Substitutions at a nanobody interface with a SnoaL-like protein

The target was a SnoaL-like domain-containing protein from Pseudomonadota. The site spanned helices bearing aromatic and aliphatic side chains, a neighboring strand and the loop leading into it.

Target sequence: MTPQEMIQFVDDLYTATGAGDWDKAASMLTDDFAVHEADSLPMAGTYRGKNALQELFVKVMGMCDVASLDRIETTAGKDHAVTLLSFRFADPDLAPAELCEVFKFRDGKCCEIKPYYFDPSVFHAATRAKAAASAA

Starting nanobody (VHH) sequence: QGQLVESGGGLVQPGGSLRLSCADAGSTLSYPMRAWYRQAPGKERELVARIFAGDITDYADFVKGRFTISRDNAKSTLYLQMNSLKPEDTAMYYCARWGVDGNRMGFYWGQGTRVTVSA

Predicted structure:
Amino acid sequence: MTPQEMIQFVDDLYTATGAGDWDKAASMLTDDFAVHEADSLPMAGTYRGKNALQELFVKVMGMCDVASLDRIETTAGKDHAVTLLSFRFADPDLAPAELCEVFKFRDGKCCEIKPYYFDPSVFHAATRAKAAASAA
Amino acid sequence: QGQLVESGGGLVQPGGSLRLSCADAGSTLSYPMRAWYRQAPGKERELVARIFAGDITDYADFVKGRFTISRDNAKSTLYLQMNSLKPEDTAMYYCARWGVDGNRMGFYWGQGTRVTVSA
Repeated sequence: MTPQEMIQFVDDLYTATGAGDWDKAASMLTDDFAVHEADSLPMAGTYRGKNALQELFVKVMGMCDVASLDRIETTAGKDHAVTLLSFRFADPDLAPAELCEVFKFRDGKCCEIKPYYFDPSVFHAATRAKAAASAA
Repeated sequence: QGQLVESGGGLVQPGGSLRLSCADAGSTLSYPMRAWYRQAPGKERELVARIFAGDITDYADFVKGRFTISRDNAKSTLYLQMNSLKPEDTAMYYCARWGVDGNRMGFYWGQGTRVTVSA
């Protein structure tokens, strides 16, 4: 894939997942696709297979109150693309969670996503804020 | 992003029931998440219930089995069945959906429908 093709691919994947078109999203992934969430995050772990993005979406939305996810820019190299993102939470006192998602490509499909958060503690604060709101 | 239109609010006595509806004529049936939020006077807007694609549901702790979120794909309509209503449930109730608009994914909101629970 060319860098321009990778950028378009990433845009299409975000559009599919953001619209809930999970069949389209799954068709863009390899059979051995995985998302690797770092051990420092409340959703830490490896999410495998063509349904991994849907499963992760449900998990994240269940553990904290997300207001929005903004895509800032996607850049691409030889076999990887990187998207800059900002998560905002429903609680206005919480700082945004800034991150990069690194996409790895194989045979015209995405085989791996690895998110990198600038400050993982923001996600932990968001999960505590949801837990505290529920207890009050 | 279509318009979300809530209906079914009103005045009800404690212990009563209401069914809220949210029409989303411009939506697809495959939205990844749809939700009900409420805002009581002097309070911040808070989650009541949400439903994901595949009918996985999640409820705020204060609901405790009193409310049920559901949807009718044929009518492009989201519902909130509210039973055993309490004065504390008095609020403006908002329908929301998670969607994409350009580079932003996030909630899109209706205008709200008022629920008043009092004797």

All structures were modelled, and computation rather than experiment decided whether a substitution strengthened, weakened or maintained binding. Each design was built from and compared with the best one so far, called the template. Residues are numbered sequentially along each chain, not by an antibody scheme.

1. M105Q, in CDR3, outperformed the starting design in silico and became the template. Like methionine, glutamine lay against target Gly18 and Leu69 and paired its backbone with that of Leu69. Its amide added a hydrogen bond to the backbone of target Tyr14, while binder Tyr37 gained one to target Asp65. These polar links may explain the improvement.

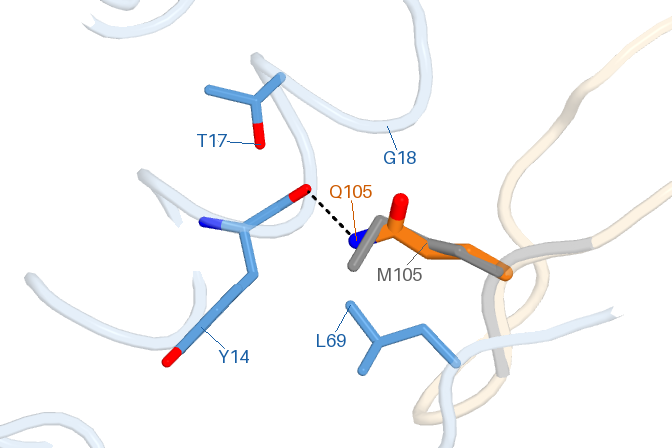
M105Q, with the old side chain in gray, the new one in orange, and target Tyr14, Gly18 and Leu69 in blue. Only one of the repeated predictions is pictured each time, with dashes for its possible hydrogen bonds; the text goes by what most predictions agree on, which may be fewer bonds.

2. M33Y in CDR1 with G102E in CDR3 performed on a par with the template in silico and was not kept. Tyrosine covered target Phe57 and Met61 as methionine had. Glu102 lost glycine's backbone hydrogen bond to target Arg71, suggesting that this bond was dispensable or its loss was offset.

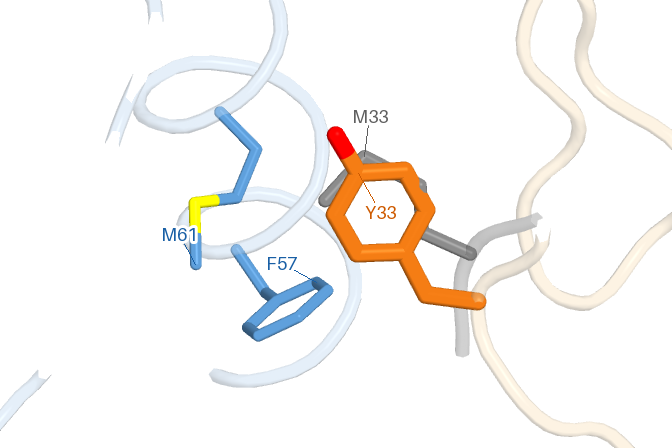
M33Y beside target Phe57 and Met61.

3. S30G, in CDR1, left predicted binding essentially unchanged, and the template stood. Serine and glycine both only grazed the target around Ala19 and Gly20, so there was apparently little to lose.

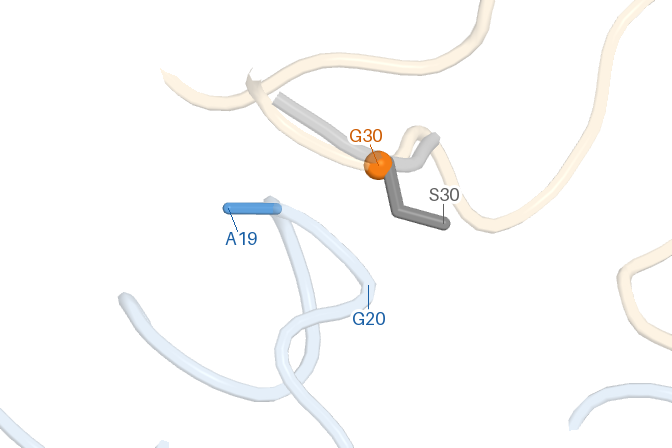
S30G near target Ala19 and Gly20.

4. With P32A in CDR1 and G106K in CDR3, the design was predicted to bind more tightly, and both were carried forward. Alanine gave up proline's packing on target Gly18 through Gly20, Trp22 and Phe57, but binder Tyr31 settled against target Gly20 and Asp21, and the new lysine reached target Ser68. Neither substitution can be credited alone. Both hydrogen bonds gained in design 1 disappeared, so they were evidently not essential.

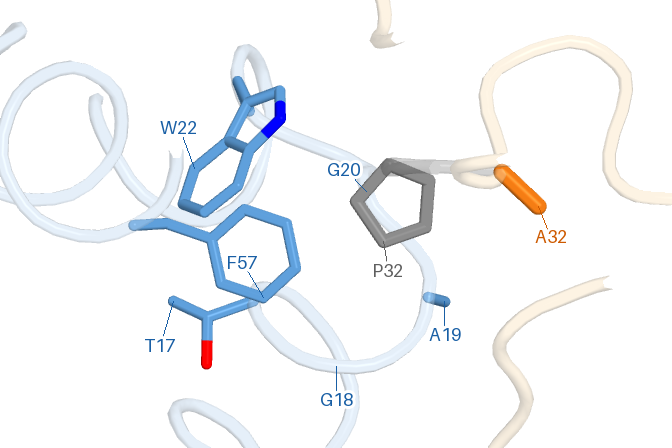
P32A among target Gly18, Ala19, Gly20, Trp22 and Phe57.

5. M33L, in CDR1, matched the template in silico and was not adopted. Leucine rested on the same target residues as methionine, Phe57 and Met61, suggesting that this nonpolar surface accepts hydrophobic partners of different shapes here.

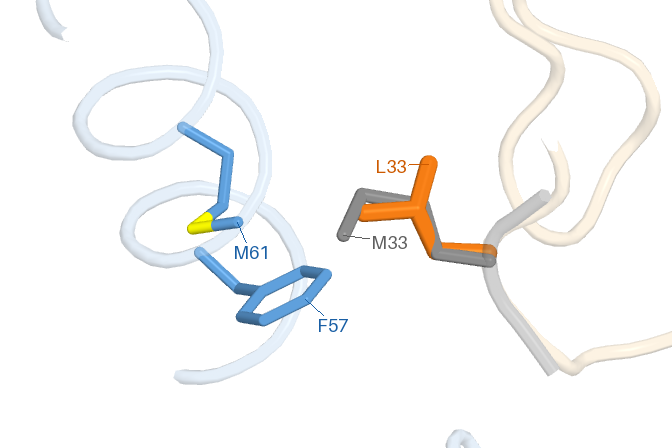
M33L against target Phe57 and Met61.

6. W98L, in CDR3, underperformed the template in silico by a wide margin. Tryptophan had stretched from target Phe57 and Met61 on a helix to Val66, Ala67 and Ser68 in the loop and strand. Leucine is probably too small to bridge them, although the variant could not be placed reliably on the target, leaving its contacts unknown.

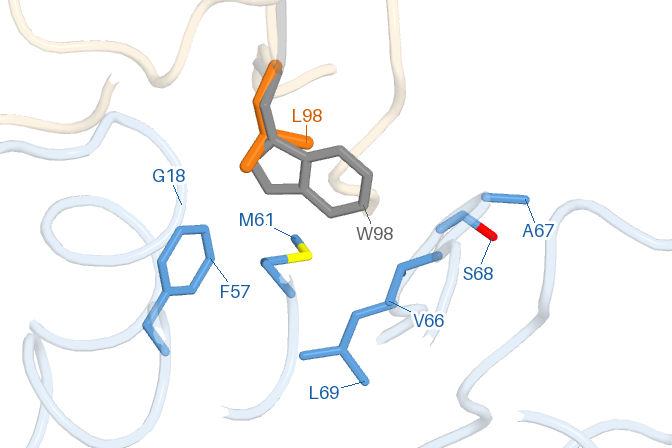
W98L with target Phe57, Met61, Val66, Ala67 and Ser68.

7. F52S, in CDR2, was predicted to bind more weakly. Phenylalanine had covered the hydrophobic patch of target Phe57, Val58 and Met61, whereas the small, polar serine merely brushed target Gln54. Binder Arg50 also lost its hydrogen bond to the backbone of target Met61, and binder Ile56 left target Val58. The ring may therefore have helped seat its neighbors too.

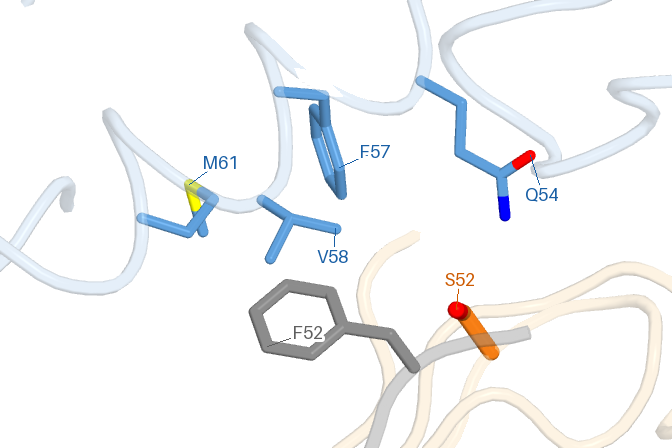
F52S facing target Gln54, Phe57, Val58 and Met61.

8. K106R, in CDR3, made no appreciable difference to predicted binding, so lysine stayed. Both long, positively charged side chains leaned on target Ser68, and arginine's guanidinium group found no additional partner.

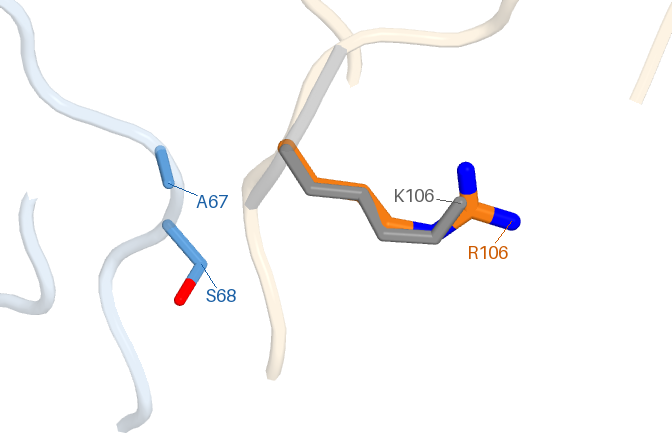
K106R next to target Ala67 and Ser68.

9. The CDR2 pair A53H and I56R underperformed in silico. Histidine turned alanine's marginal contacts into packing on target Trp22 and a backbone hydrogen bond to target Gln54, while arginine kept isoleucine's contact with target Val58. Binder Tyr31 shifted away from target Gly20 and Asp21. That shift, or a charge beside nonpolar Val58, might have been costly, but the contacts do not clearly explain the decline.

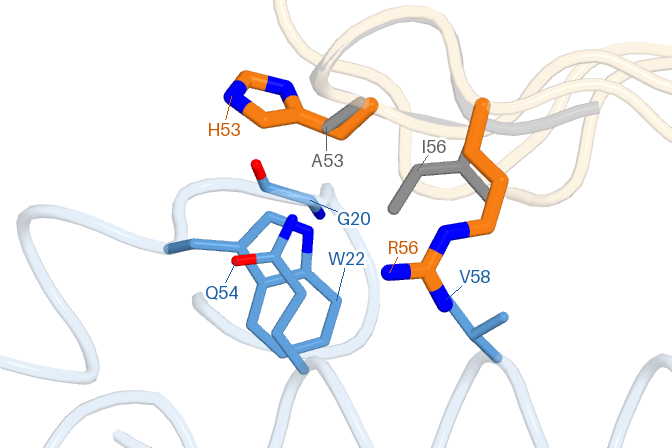
A53H and I56R with target Trp22, Gln54 and Val58.

10. Combining M33Y in CDR1 with Q105F in CDR3 weakened predicted binding. Tyrosine preserved methionine's contacts, and phenylalanine added target Tyr14 and Arg71 to those of glutamine. However, binder Asn103 lost a hydrogen bond to Arg71, and binder Lys106 left target Ser68. Since M33Y was tolerated in design 2, crowding by Phe105 is the likelier cause, though it was never tested alone.

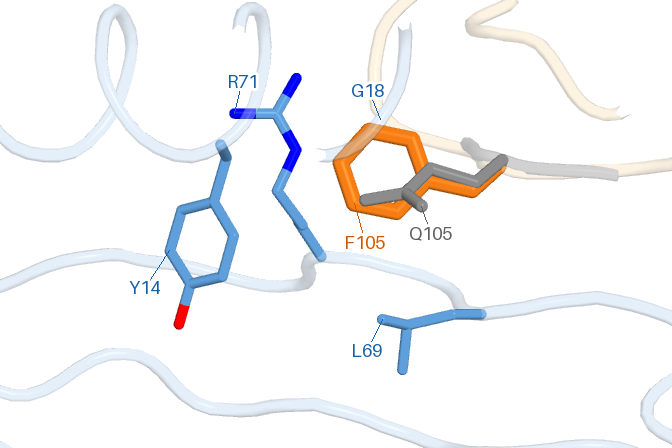
Q105F amid target Tyr14, Gly18, Leu69 and Arg71.

11. W98Q, in CDR3, was predicted to bind far more weakly. Glutamine hydrogen-bonded to the backbone of target Gly18 and touched target Ala19 and Phe57, but abandoned Met61 and Val66 through Ser68. A new polar bond apparently could not replace the broad surface of the indole ring.

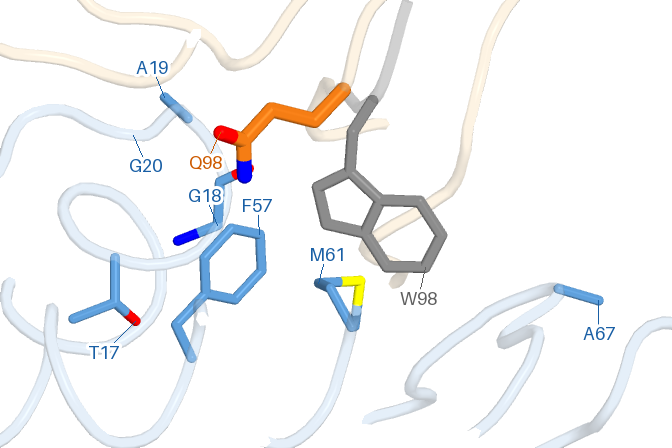
W98Q with target Gly18, Ala19, Phe57 and Met61.

12. M33L in CDR1 plus N103L in CDR3 came out level with the template in silico and was set aside. Leu33 again met target Phe57 and Met61. Leu103 lost asparagine's side-chain hydrogen bond to target Arg71 but kept the packing and backbone pairing, suggesting that the main chain mattered more than the amide.

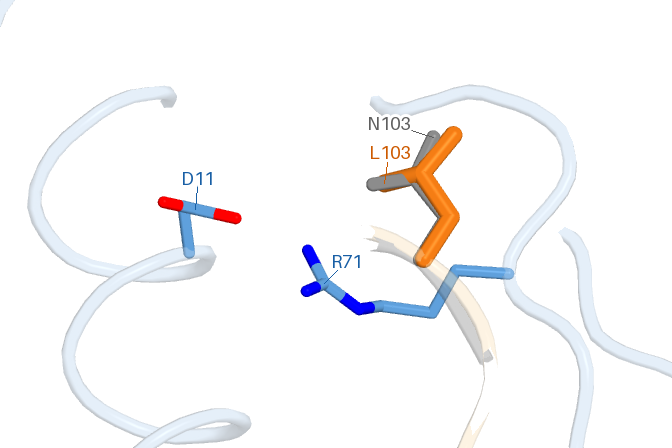
N103L near target Asp11 and Arg71.

13. V100Q and F107W, both in CDR3, preserved predicted binding without displacing the template. Glutamine traded valine's packing on target Gly18 for glancing contacts, and tryptophan, like phenylalanine, only skimmed target Val66 and Ala67. Both positions seemed peripheral.

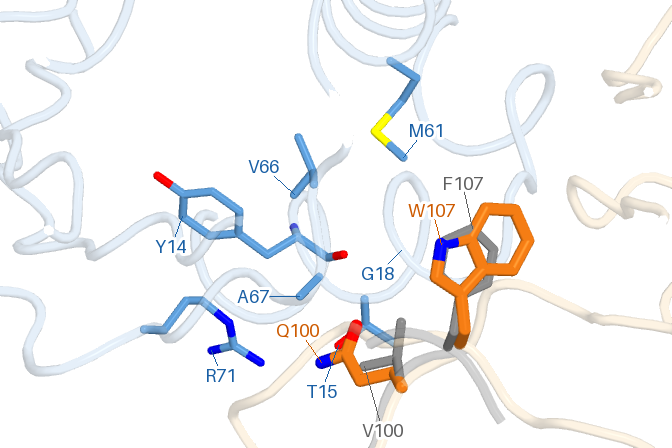
V100Q and F107W with target Thr15, Gly18, Met61, Val66 and Ala67.

14. Together, Y31F in CDR1, R50K in CDR2 and F107Y in CDR3 outperformed the template in silico and replaced it. Arginine had bonded to the backbone of target Met61 while sitting near the like charge of target Lys130. Lysine kept that bond, added one to the backbone of target Cys64 and avoided the close charge pairing. Binder Tyr37 regained target Asp65, and binder Ala60 met target Ser134. Phe31 lost tyrosine's packing and Tyr107 remained marginal, so R50K is the most plausible contributor, though it was not isolated.

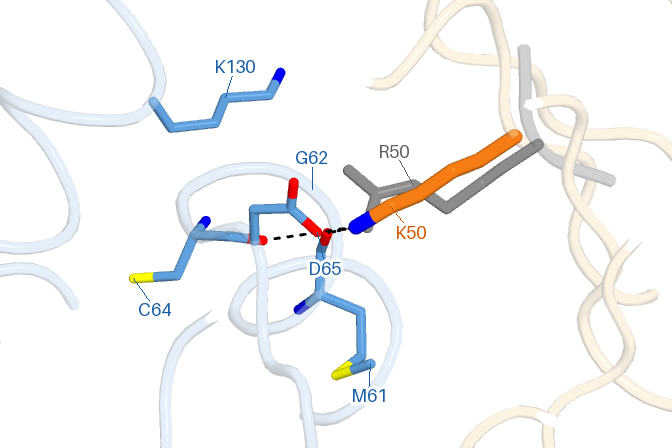
R50K beside target Met61, Cys64, Asp65 and Lys130.

15. R104S, in CDR3, was predicted to bind about as tightly as the template, which was retained. Serine replaced arginine's packing and salt bridge at target Asp70 with a hydrogen bond, and removed a positive charge near target Arg88. Lost attraction and relieved repulsion may have cancelled.

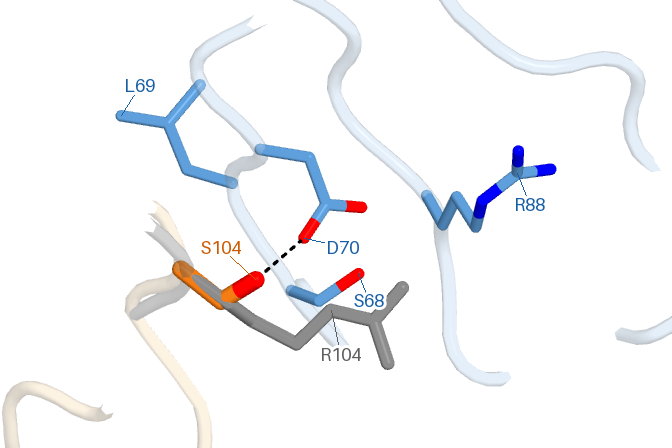
R104S alongside target Ser68, Asp70 and Arg88.

16. K50R in CDR2 with Y107F in CDR3 underperformed in silico. Arginine lacked lysine's bond to target Cys64 and again approached target Lys130, whose salt bridge with binder Asp58 was lost, as were framework contacts with target Ser134. Because Phe31 remained, this partial reversal pointed to binder position 50 or 107, and the faint contacts of either ring at 107 favored the former.

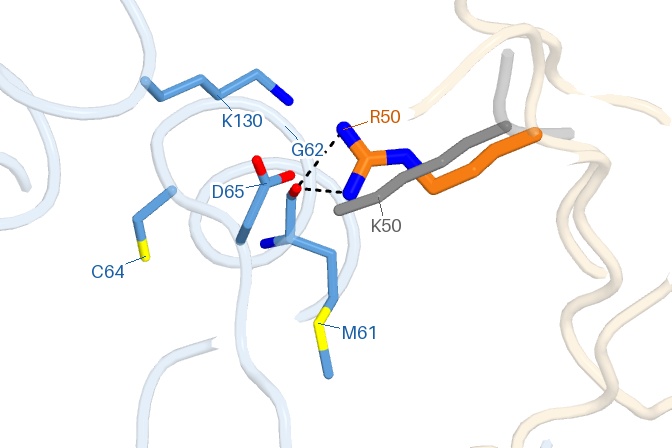
K50R beside target Met61, Cys64, Asp65 and Lys130.

17. The CDR3 substitutions W98F, N103F and R104W sharply weakened predicted binding. The original residues had engaged the target's Phe57 and Met61 patch, Arg71 and Asp70, respectively. No trustworthy arrangement of the new complex emerged, so this design alone could not show which loss mattered.

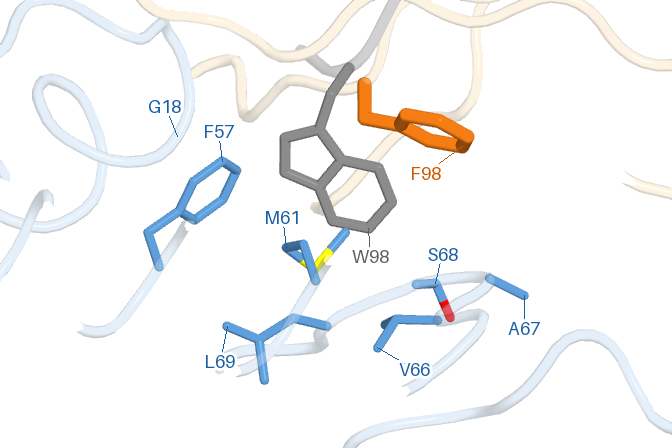
W98F, with the variant laid onto the template's pose, near target Phe57, Met61 and Val66.

18. W98F by itself greatly underperformed the template in silico. Phenylalanine retained target Phe57, Met61 and Val66 but did not reach Ala67 or Ser68. Binder Tyr37 and Lys50 also lost their hydrogen bonds to target Asp65 and Cys64, respectively. Aromatic character seemed insufficient without tryptophan's reach, and this substitution could account for much of the drop in design 17.

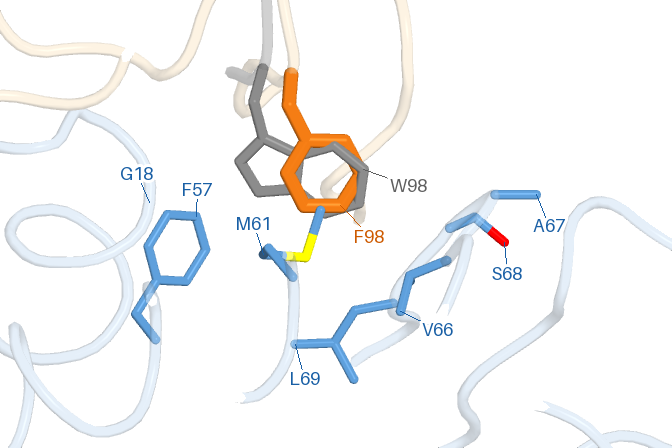
W98F with target Phe57, Met61, Val66, Ala67 and Ser68.

The best overall was design 14, which carried Y31F, P32A, R50K, M105Q, G106K and F107Y. It was predicted to bind far more tightly than the starting nanobody, and its interface was modelled with confidence.

Final sequence: QGQLVESGGGLVQPGGSLRLSCADAGSTLSFAMRAWYRQAPGKERELVAKIFAGDITDYADFVKGRFTISRDNAKSTLYLQMNSLKPEDTAMYYCARWGVDGNRQKYYWGQGTRVTVSA

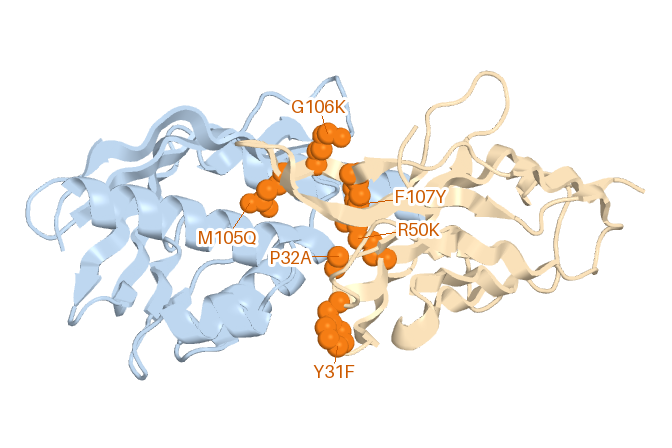
The final complex, with the target in pale blue, the binder in pale orange and side chains that differ from the start as orange spheres.

Against this target, the predictions favor a hydrophobic cluster over target Phe57 and Met61. It calls for binder Trp98 extending to the strand, a large nonpolar residue such as phenylalanine at 52, and methionine or a comparable hydrophobe at 33. Around it, they favor polar partners: binder Lys50 for the backbone of target Met61 and Cys64, binder Tyr37 for target Asp65, and binder Asp58 for target Lys130. Backbone pairing of binder positions 103 and 105 with target Arg71 and Leu69 is worth preserving, with glutamine preferred at 105. Binder positions 30, 100, 104 and 107 appear more forgiving, and lysine or arginine serves at 106.

The predictions argue most strongly against replacing binder Trp98, and also against a small polar residue at 52. Less certainly, because they were tested only in combinations, they disfavor arginine at 50, phenylalanine at 105, and histidine at 53 paired with arginine at 56.